Side-chain changes in a nanobody against a response regulator

The target is a response regulator transcription factor from Actinomycetes, possibly a single domain of it.

Target sequence: MSSREELTDRELSILRALQGPATQREIGAALFLSINTVKAYNKSLYRKLGVASRHDAVTAARELGLI

Starting nanobody, numbered sequentially along the chain: QVQLVESGGGLVQAGGSLRLSCAVSGRTDSIAAVGWFRQAPGKEREFVATILWKSGLTLYADSVKGRFTISRDTAKNMVFLQMNSLKIEDTALYYCAVLERGRGVRMNLAEEYAYWGQGTQVTVSS

In silico complex, binder last:
Amino acid sequence: MSSREELTDRELSILRALQGPATQREIGAALFLSINTVKAYNKSLYRKLGVASRHDAVTAARELGLI
Amino acid sequence: QVQLVESGGGLVQAGGSLRLSCAVSGRTDSIAAVGWFRQAPGKEREFVATILWKSGLTLYADSVKGRFTISRDTAKNMVFLQMNSLKIEDTALYYCAVLERGRGVRMNLAEEYAYWGQGTQVTVSS
Repeated sequence: MSSREELTDRELSILRALQGPATQREIGAALFLSINTVKAYNKSLYRKLGVASRHDAVTAARELGLI
Repeated sequence: QVQLVESGGGLVQAGGSLRLSCAVSGRTDSIAAVGWFRQAPGKEREFVATILWKSGLTLYADSVKGRFTISRDTAKNMVFLQMNSLKIEDTALYYCAVLERGRGVRMNLAEEYAYWGQGTQVTVSS
């Protein structure tokens, strides 16, 4: 049971994939999403976390207990 | 439960500096972030800055970027807000607050923070 301001399941899936070495294209292939759709999810994810990079997004997500 | 005590507020001339402190005690092992918020009379509480406890990654409100610096001392369970180039519009009651692991996503939203101090007044005069 979570607040209304949580990450979506798709955002969480992408965030988990960002921990590893996969490119945005590879993430899209694994999740059956276009690269443009992955980029849009990344922008939403970074905005919600208040960060500007993949590294900072993973750092914040881990410390917040999201992943 | 977590207790927060702010200190370091006061009266300062515009262009001056103040350093706020926040002493954090109680159950501190679940802290994800410690943030500063402020509230001026007749206005809603406003995000100022926050810092992730483990990494030290910082976020700032646009209105304070370049002027305020948040830092923490994990050994002493302290968080600080160095405020430089103060303006009259920085006048407010300043609160520190704790965001716990697993309790939020948006570190700039006051409603994500579970524990709050009583506040310390900062008054900037011309």

All structures and binding effects described here come from computation, not from experiment.

Round 1. The nanobody changes I31T in CDR1 and E112K in CDR3 are together computed to be favorable. Neither residue at 31 holds a steady contact. E112 grazes target E5, whereas K112 grazes target S3, R4 and E6, and nanobody V105 gains contact with target L49. A positive charge plausibly suits this pair of glutamates better, though the changes are not tested separately. Both enter the template, the best design so far.

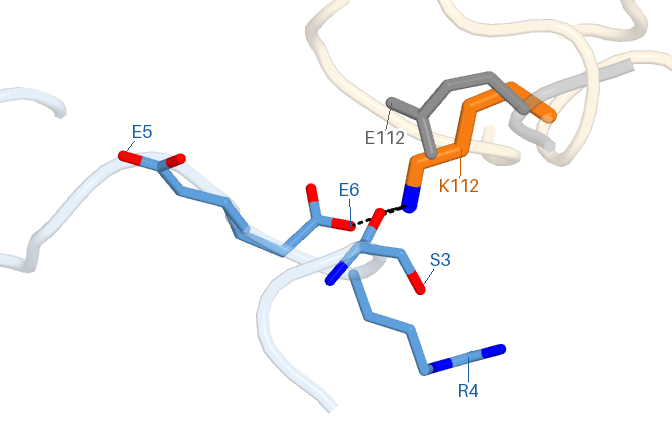
E112K near target S3, R4, E5 and E6, with the old side chain gray, the new one orange and target residues blue. Each close-up shows one of several predicted models, with close polar atoms joined by dashes; the text follows the consensus of the predictions, so the two can differ.

Round 2. V105A with K112R, both in CDR3, is predicted to be severely damaging. V105 nestles among target E6, L7, K48, L49 and L66, but alanine only brushes L66. The pose shifts, and R112 lies loosely by target L64 and G65. Losing two methyl groups may leave a largely hydrophobic pocket underfilled. The template is unchanged.

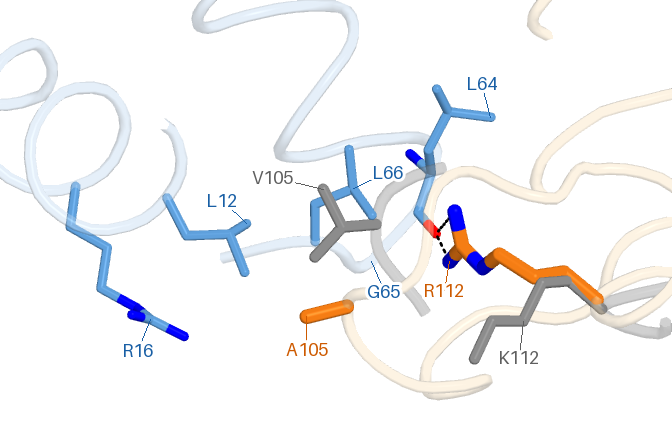
V105A and K112R with target L12, R16, L64, G65 and L66, the old binder laid onto the new pose.

Round 3. S55G in CDR2 and R106M in CDR3 prove strongly unfavorable in the computation and are dropped. Glycine keeps the backbone hydrogen bond to target E63 but lacks serine's additional one. Methionine lies against target E5 and K48 and cannot form arginine's salt bridge to E5. Nanobody K54 and L99 also lose links to target E63 and L64. Escaping the like charge of target R47 apparently does not compensate.

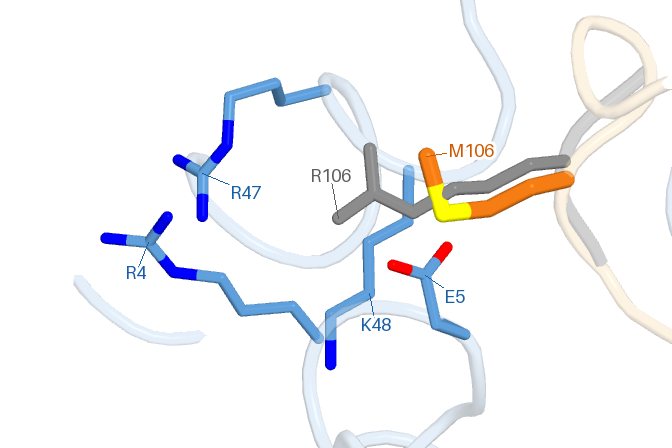
R106M beside target R4, E5, R47 and K48.

Round 4. A large unfavorable effect is computed for L59P in CDR2 with L99R in CDR3. Position 59 still meets target G50, and 99 still meets target L64, so the contacts do not explain it. Proline may strain the CDR2 strand, or arginine's charge may sit poorly beside a leucine. Neither is kept.

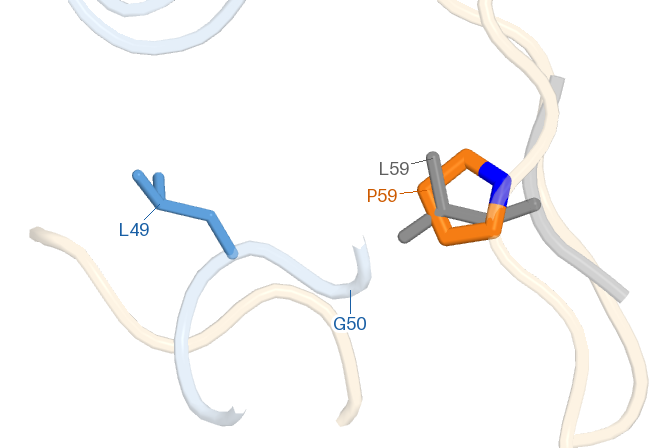
L59P next to target L49 and G50.

Round 5. The CDR3 changes R103Y and N108Y are predicted to be advantageous, and both join the template. Neither old residue has a steady partner, while Y103 lightly contacts target M1 and S3, and Y108 target R47 and K48. Nearby, nanobody G102 gains a backbone hydrogen bond with target S3, and V105 gains one to target E6 and contact with S3. The rings may help seat the loop against the target's N-terminal segment.

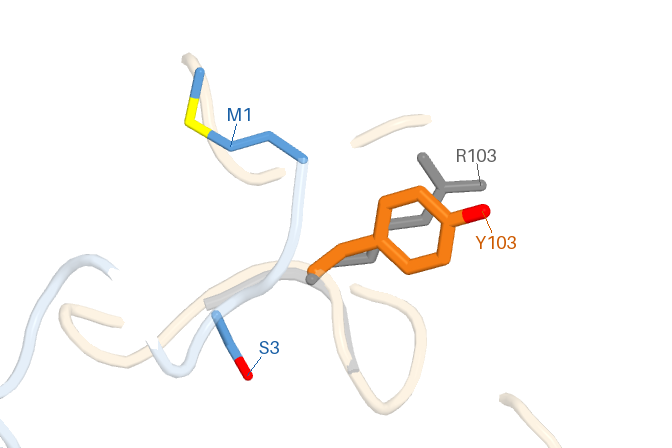
R103Y alongside target M1 and S3.

Round 6. K54H in CDR2 with R106S in CDR3 is computed to be unfavorable, so the template stands. Histidine retains the backbone hydrogen bond to target E63 but not lysine's packing. Serine bonds to the backbone of target K48, giving up arginine's salt bridge and backbone hydrogen bond to target E6, its acidic partner in this template. The newly gained G102 and V105 contacts also disappear. Shorter side chains seem to leave both glutamates less well engaged.

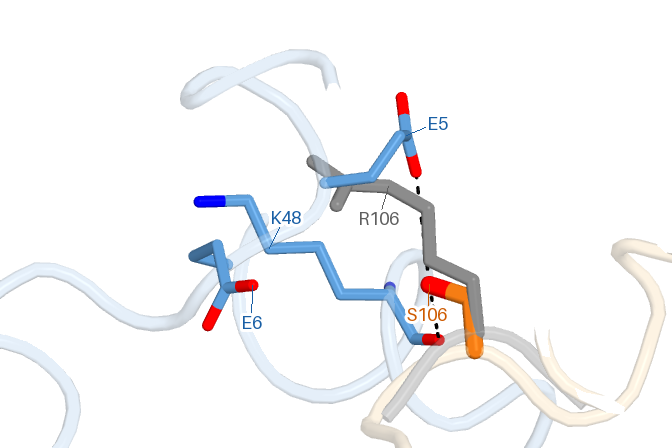
R106S among target E5, E6 and K48.

Round 7. The prediction for V105G and M107P in CDR3 is heavily damaging, and both are discarded. Glycine gives up valine's pocket and only skims target L64 and L66. Proline touches target L64 as methionine does, but the pose moves and nanobody K54, G102 and R106 lose backbone hydrogen bonds. An emptied pocket could be responsible, as could the altered flexibility of the loop.

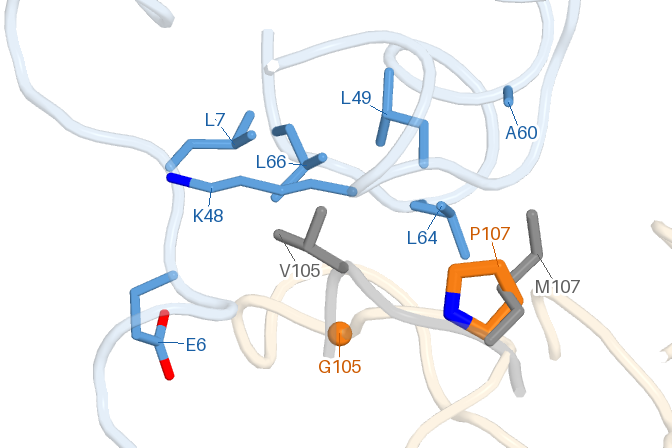
V105G and M107P with target E6, L7, K48, L49, A60, L64 and L66.

Round 8. G104R with V105A, both in CDR3, is computed to be unfavorable. Where glycine makes only faint contacts, arginine forms a salt bridge with target E6. Alanine, however, leaves the pocket for target L64 as the pose shifts. Nanobody R106 and Y108 find new hydrogen bonds, while K54, L99 and G102 lose contacts. Added polar links apparently cannot replace the arrangement around valine, and the template stays.

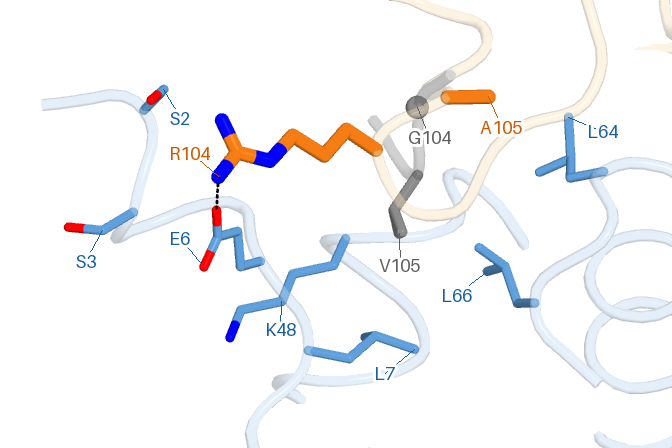
V105A and G104R with target S2, S3, E6, L7, K48, L64 and L66.

Round 9. L57N in CDR2 and K112Y in CDR3 are predicted to be very damaging and go no further. Leucine rests against target D56 and T59 on a helix, whereas asparagine only hydrogen-bonds to D56. Tyrosine keeps contact with target E6 but replaces the salt bridge lysine now makes with a hydrogen bond. Such bonds, which compete with water, may be worth less than the packing and charge pairing they displace.

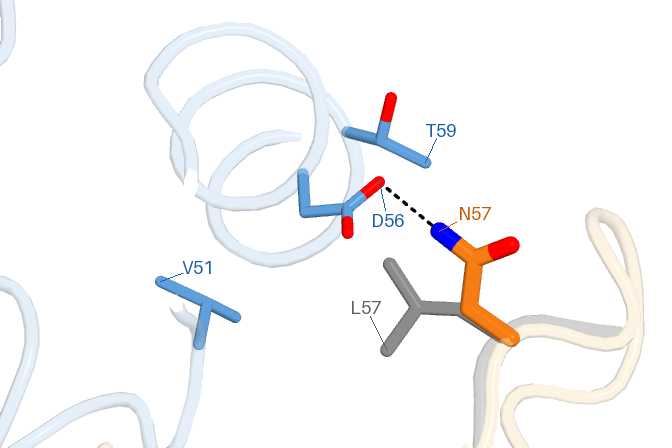
L57N near target V51, D56 and T59.

Round 10. For L99F and K112E in CDR3, the computed effect is unfavorable. Phenylalanine contacts target L64 just as leucine does. Glutamate turns the salt bridge with target E6 into a meeting of like charges, and nanobody G102 and V105 lose their bonds to target S3 and E6. Repulsion is the likelier cause, but neither change is kept.

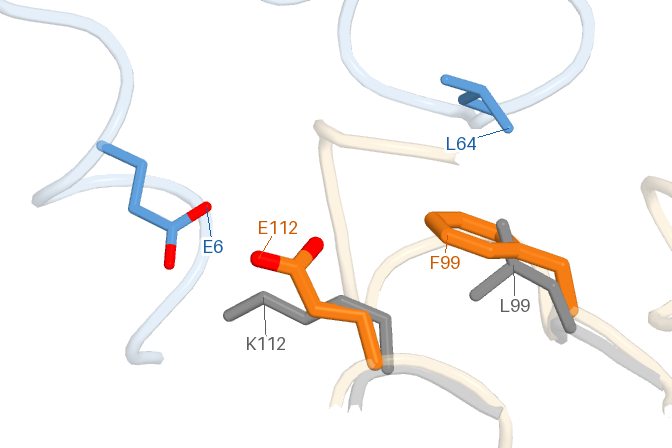
K112E and L99F with target E6 and L64.

Round 11. R101Y with G104P in CDR3 is predicted to be severely damaging. In the template, R101 hydrogen-bonds to the backbone of target R62 and E63 and lies against L64, while G104 lightly touches target S3, E6 and L64. The variant cannot be placed reliably, so its contacts are unknown. Arginine suits the exposed carbonyls near a helix end, and proline may restrict a necessary turn. The template is retained.

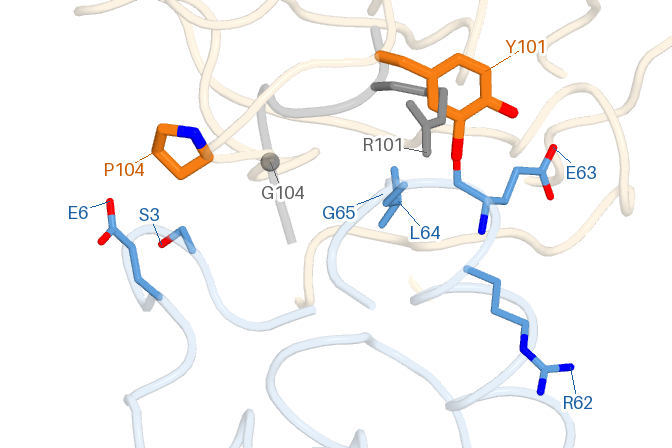
R101Y and G104P with target S3, E6, R62, E63, L64 and G65.

Round 12. L52S in CDR2 and V105I in CDR3 are computed to be highly unfavorable and are set aside. Again the model finds no dependable binding position. Serine would remove leucine's nonpolar contact with target A60 and E63, and isoleucine might crowd valine's pocket. The pair cannot show whether isoleucine alone would be tolerated.

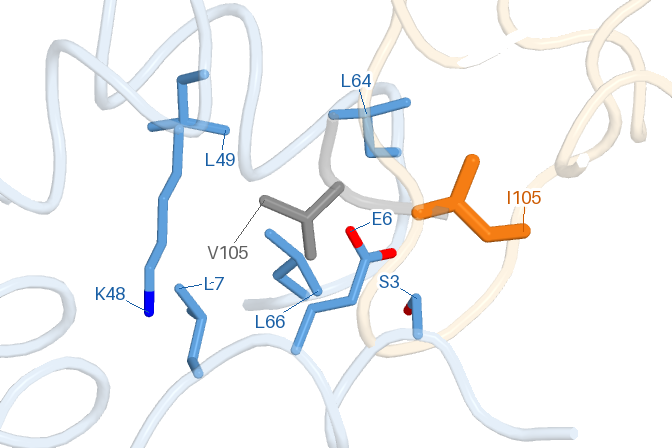
V105I with target S3, E6, L7, K48, L49, L64 and L66, the variant laid onto the earlier design's pose.

Round 13. Y108N and K112V in CDR3 carry a large predicted penalty, leaving the template as it is. Asparagine loses tyrosine's light contact with target R47 and K48. Valine merely brushes target R4, and the salt bridge to target E6 is gone. Nanobody R106 pairs with target E5, near the like charge of R47, and G102 and V105 lose bonds. The two template residues may help hold CDR3 in register.

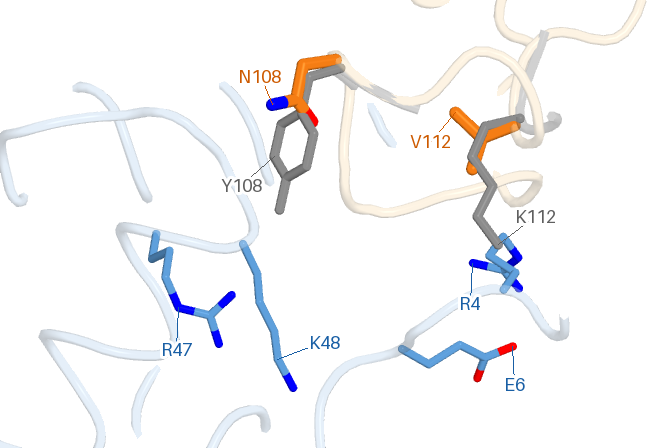
K112V and Y108N with target R4, E6, R47 and K48.

Round 14. The CDR3 pair V105Y and R106K is computed to be strongly unfavorable and is not adopted. Tyrosine reaches much of valine's pocket and bonds to the backbone of target E5 and E6, but misses target L49. Lysine bonds to the backbone of target S2 and lacks arginine's salt bridge to E6, while nanobody K112 loses its packing against E6. The ring may be too large, and preserving the charge at 106 does not here preserve the pairing.

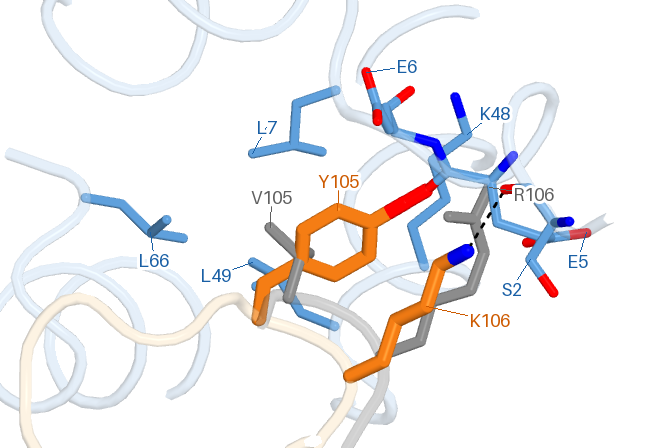
V105Y and R106K with target S2, E5, E6, L7, K48, L49 and L66.

Round 15. L99F with M107R in CDR3 is predicted to be advantageous, and both enter the template. Each position keeps its contact with target L64, and arginine adds a hydrogen bond to the backbone of target L49. Nanobody Y108 settles against target K48, and R106 escapes that residue's like charge, although G102 loses its bond to target S3. Arginine plausibly helps by combining a nonpolar stem with a bonding tip. Since L99F also appears in round 10, its effect evidently can be outweighed by a partner change.

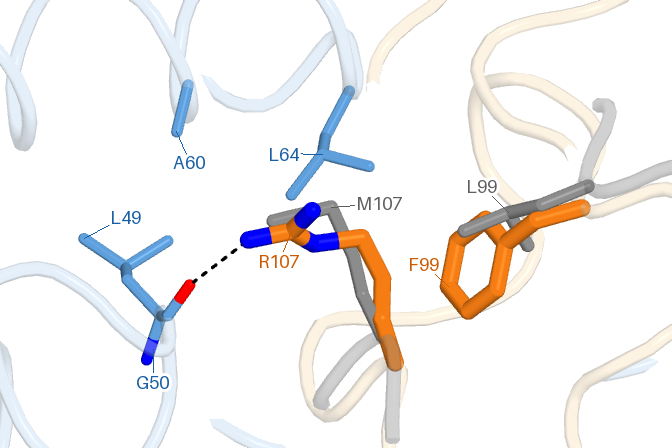
M107R and L99F with target L49, G50, A60 and L64.

Round 16. L52W in CDR2 with R106Y in CDR3 is predicted to be very damaging, and neither is kept. Tryptophan contacts target A60, E63 and L64, as leucine does, but nanobody A32, K54 and R101 lose contacts with that helix, suggesting crowding. Tyrosine still lies against target E6 and K48 but loses arginine's salt bridge and backbone hydrogen bond to E6.

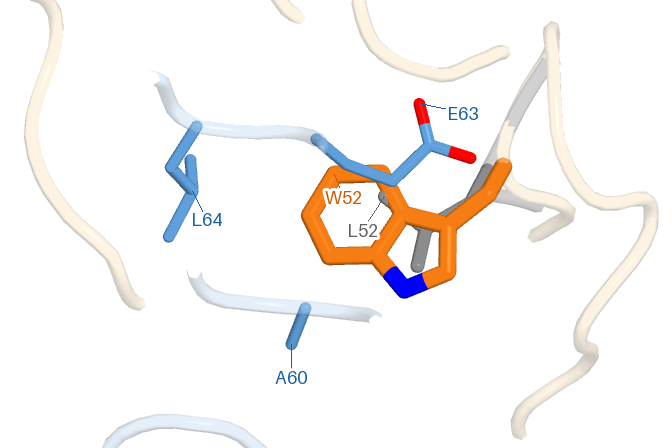
L52W against target A60, E63 and L64.

Round 17. F99R and Y103S in CDR3 are computed to be markedly unfavorable, by a wide margin. Arginine only grazes target L64, which phenylalanine contacts firmly, and serine loses tyrosine's contact with target M1. Nanobody R106 parts from target E6 and sits near the positive R47 and K48. The two rings may support the loop through nonpolar contact, so far as a paired change can show. The template keeps both.

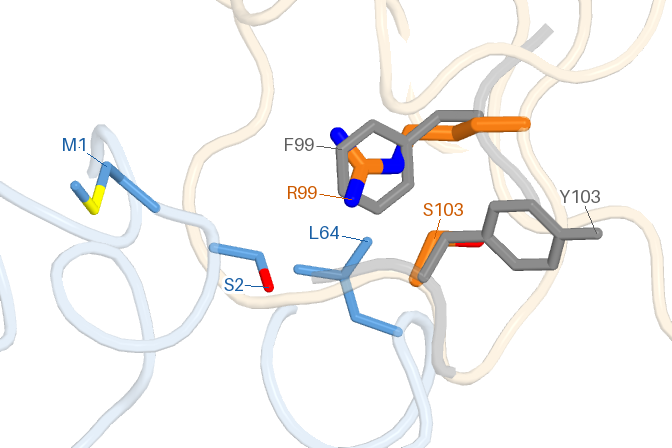
Y103S and F99R with target M1, S2 and L64.

The best design overall is the template from round 15, carrying I31T, L99F, R103Y, M107R, N108Y and E112K. It is predicted to bind far better than the starting nanobody, with a confidently modelled interface.

Final sequence: QVQLVESGGGLVQAGGSLRLSCAVSGRTDSTAAVGWFRQAPGKEREFVATILWKSGLTLYADSVKGRFTISRDTAKNMVFLQMNSLKIEDTALYYCAVFERGYGVRRYLAEKYAYWGQGTQVTVSS

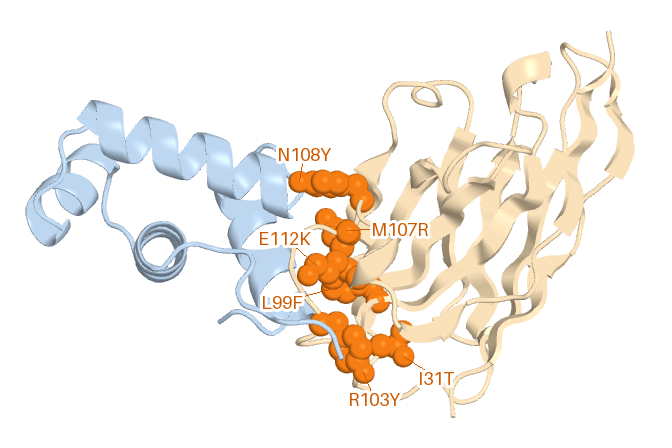
The whole final complex, with the target pale blue, the binder pale orange and side chains that differ from the start as orange spheres.

Because every round pairs two changes, the preferences at single positions are inferences. The predictions favor a compact hydrophobic side chain, nanobody V105, in the pocket formed by target E6, L7, K48, L49 and L66. They favor nonpolar cover for target L64 and its helix, supplied by nanobody A32, L52, L57, F99 and the stem of R107. Target E6 calls for positive partners, here R106 and K112. Hydrogen bonds complete the site: nanobody K54 and S55 to target E63, R101 to the backbone of target R62 and E63, G102 to that of target L64, and R107 to that of target L49. At the edges, nanobody Y103 and Y108 lie against target M1 and K48.

The predictions disfavor designs that shrink or greatly enlarge nanobody residues 52 or 105, replace R106, put arginine at 99, or place an acidic or neutral residue at 112. The same holds for those with proline at 59, 104 or 107, and for those that gain a hydrogen bond at the cost of established packing or a salt bridge.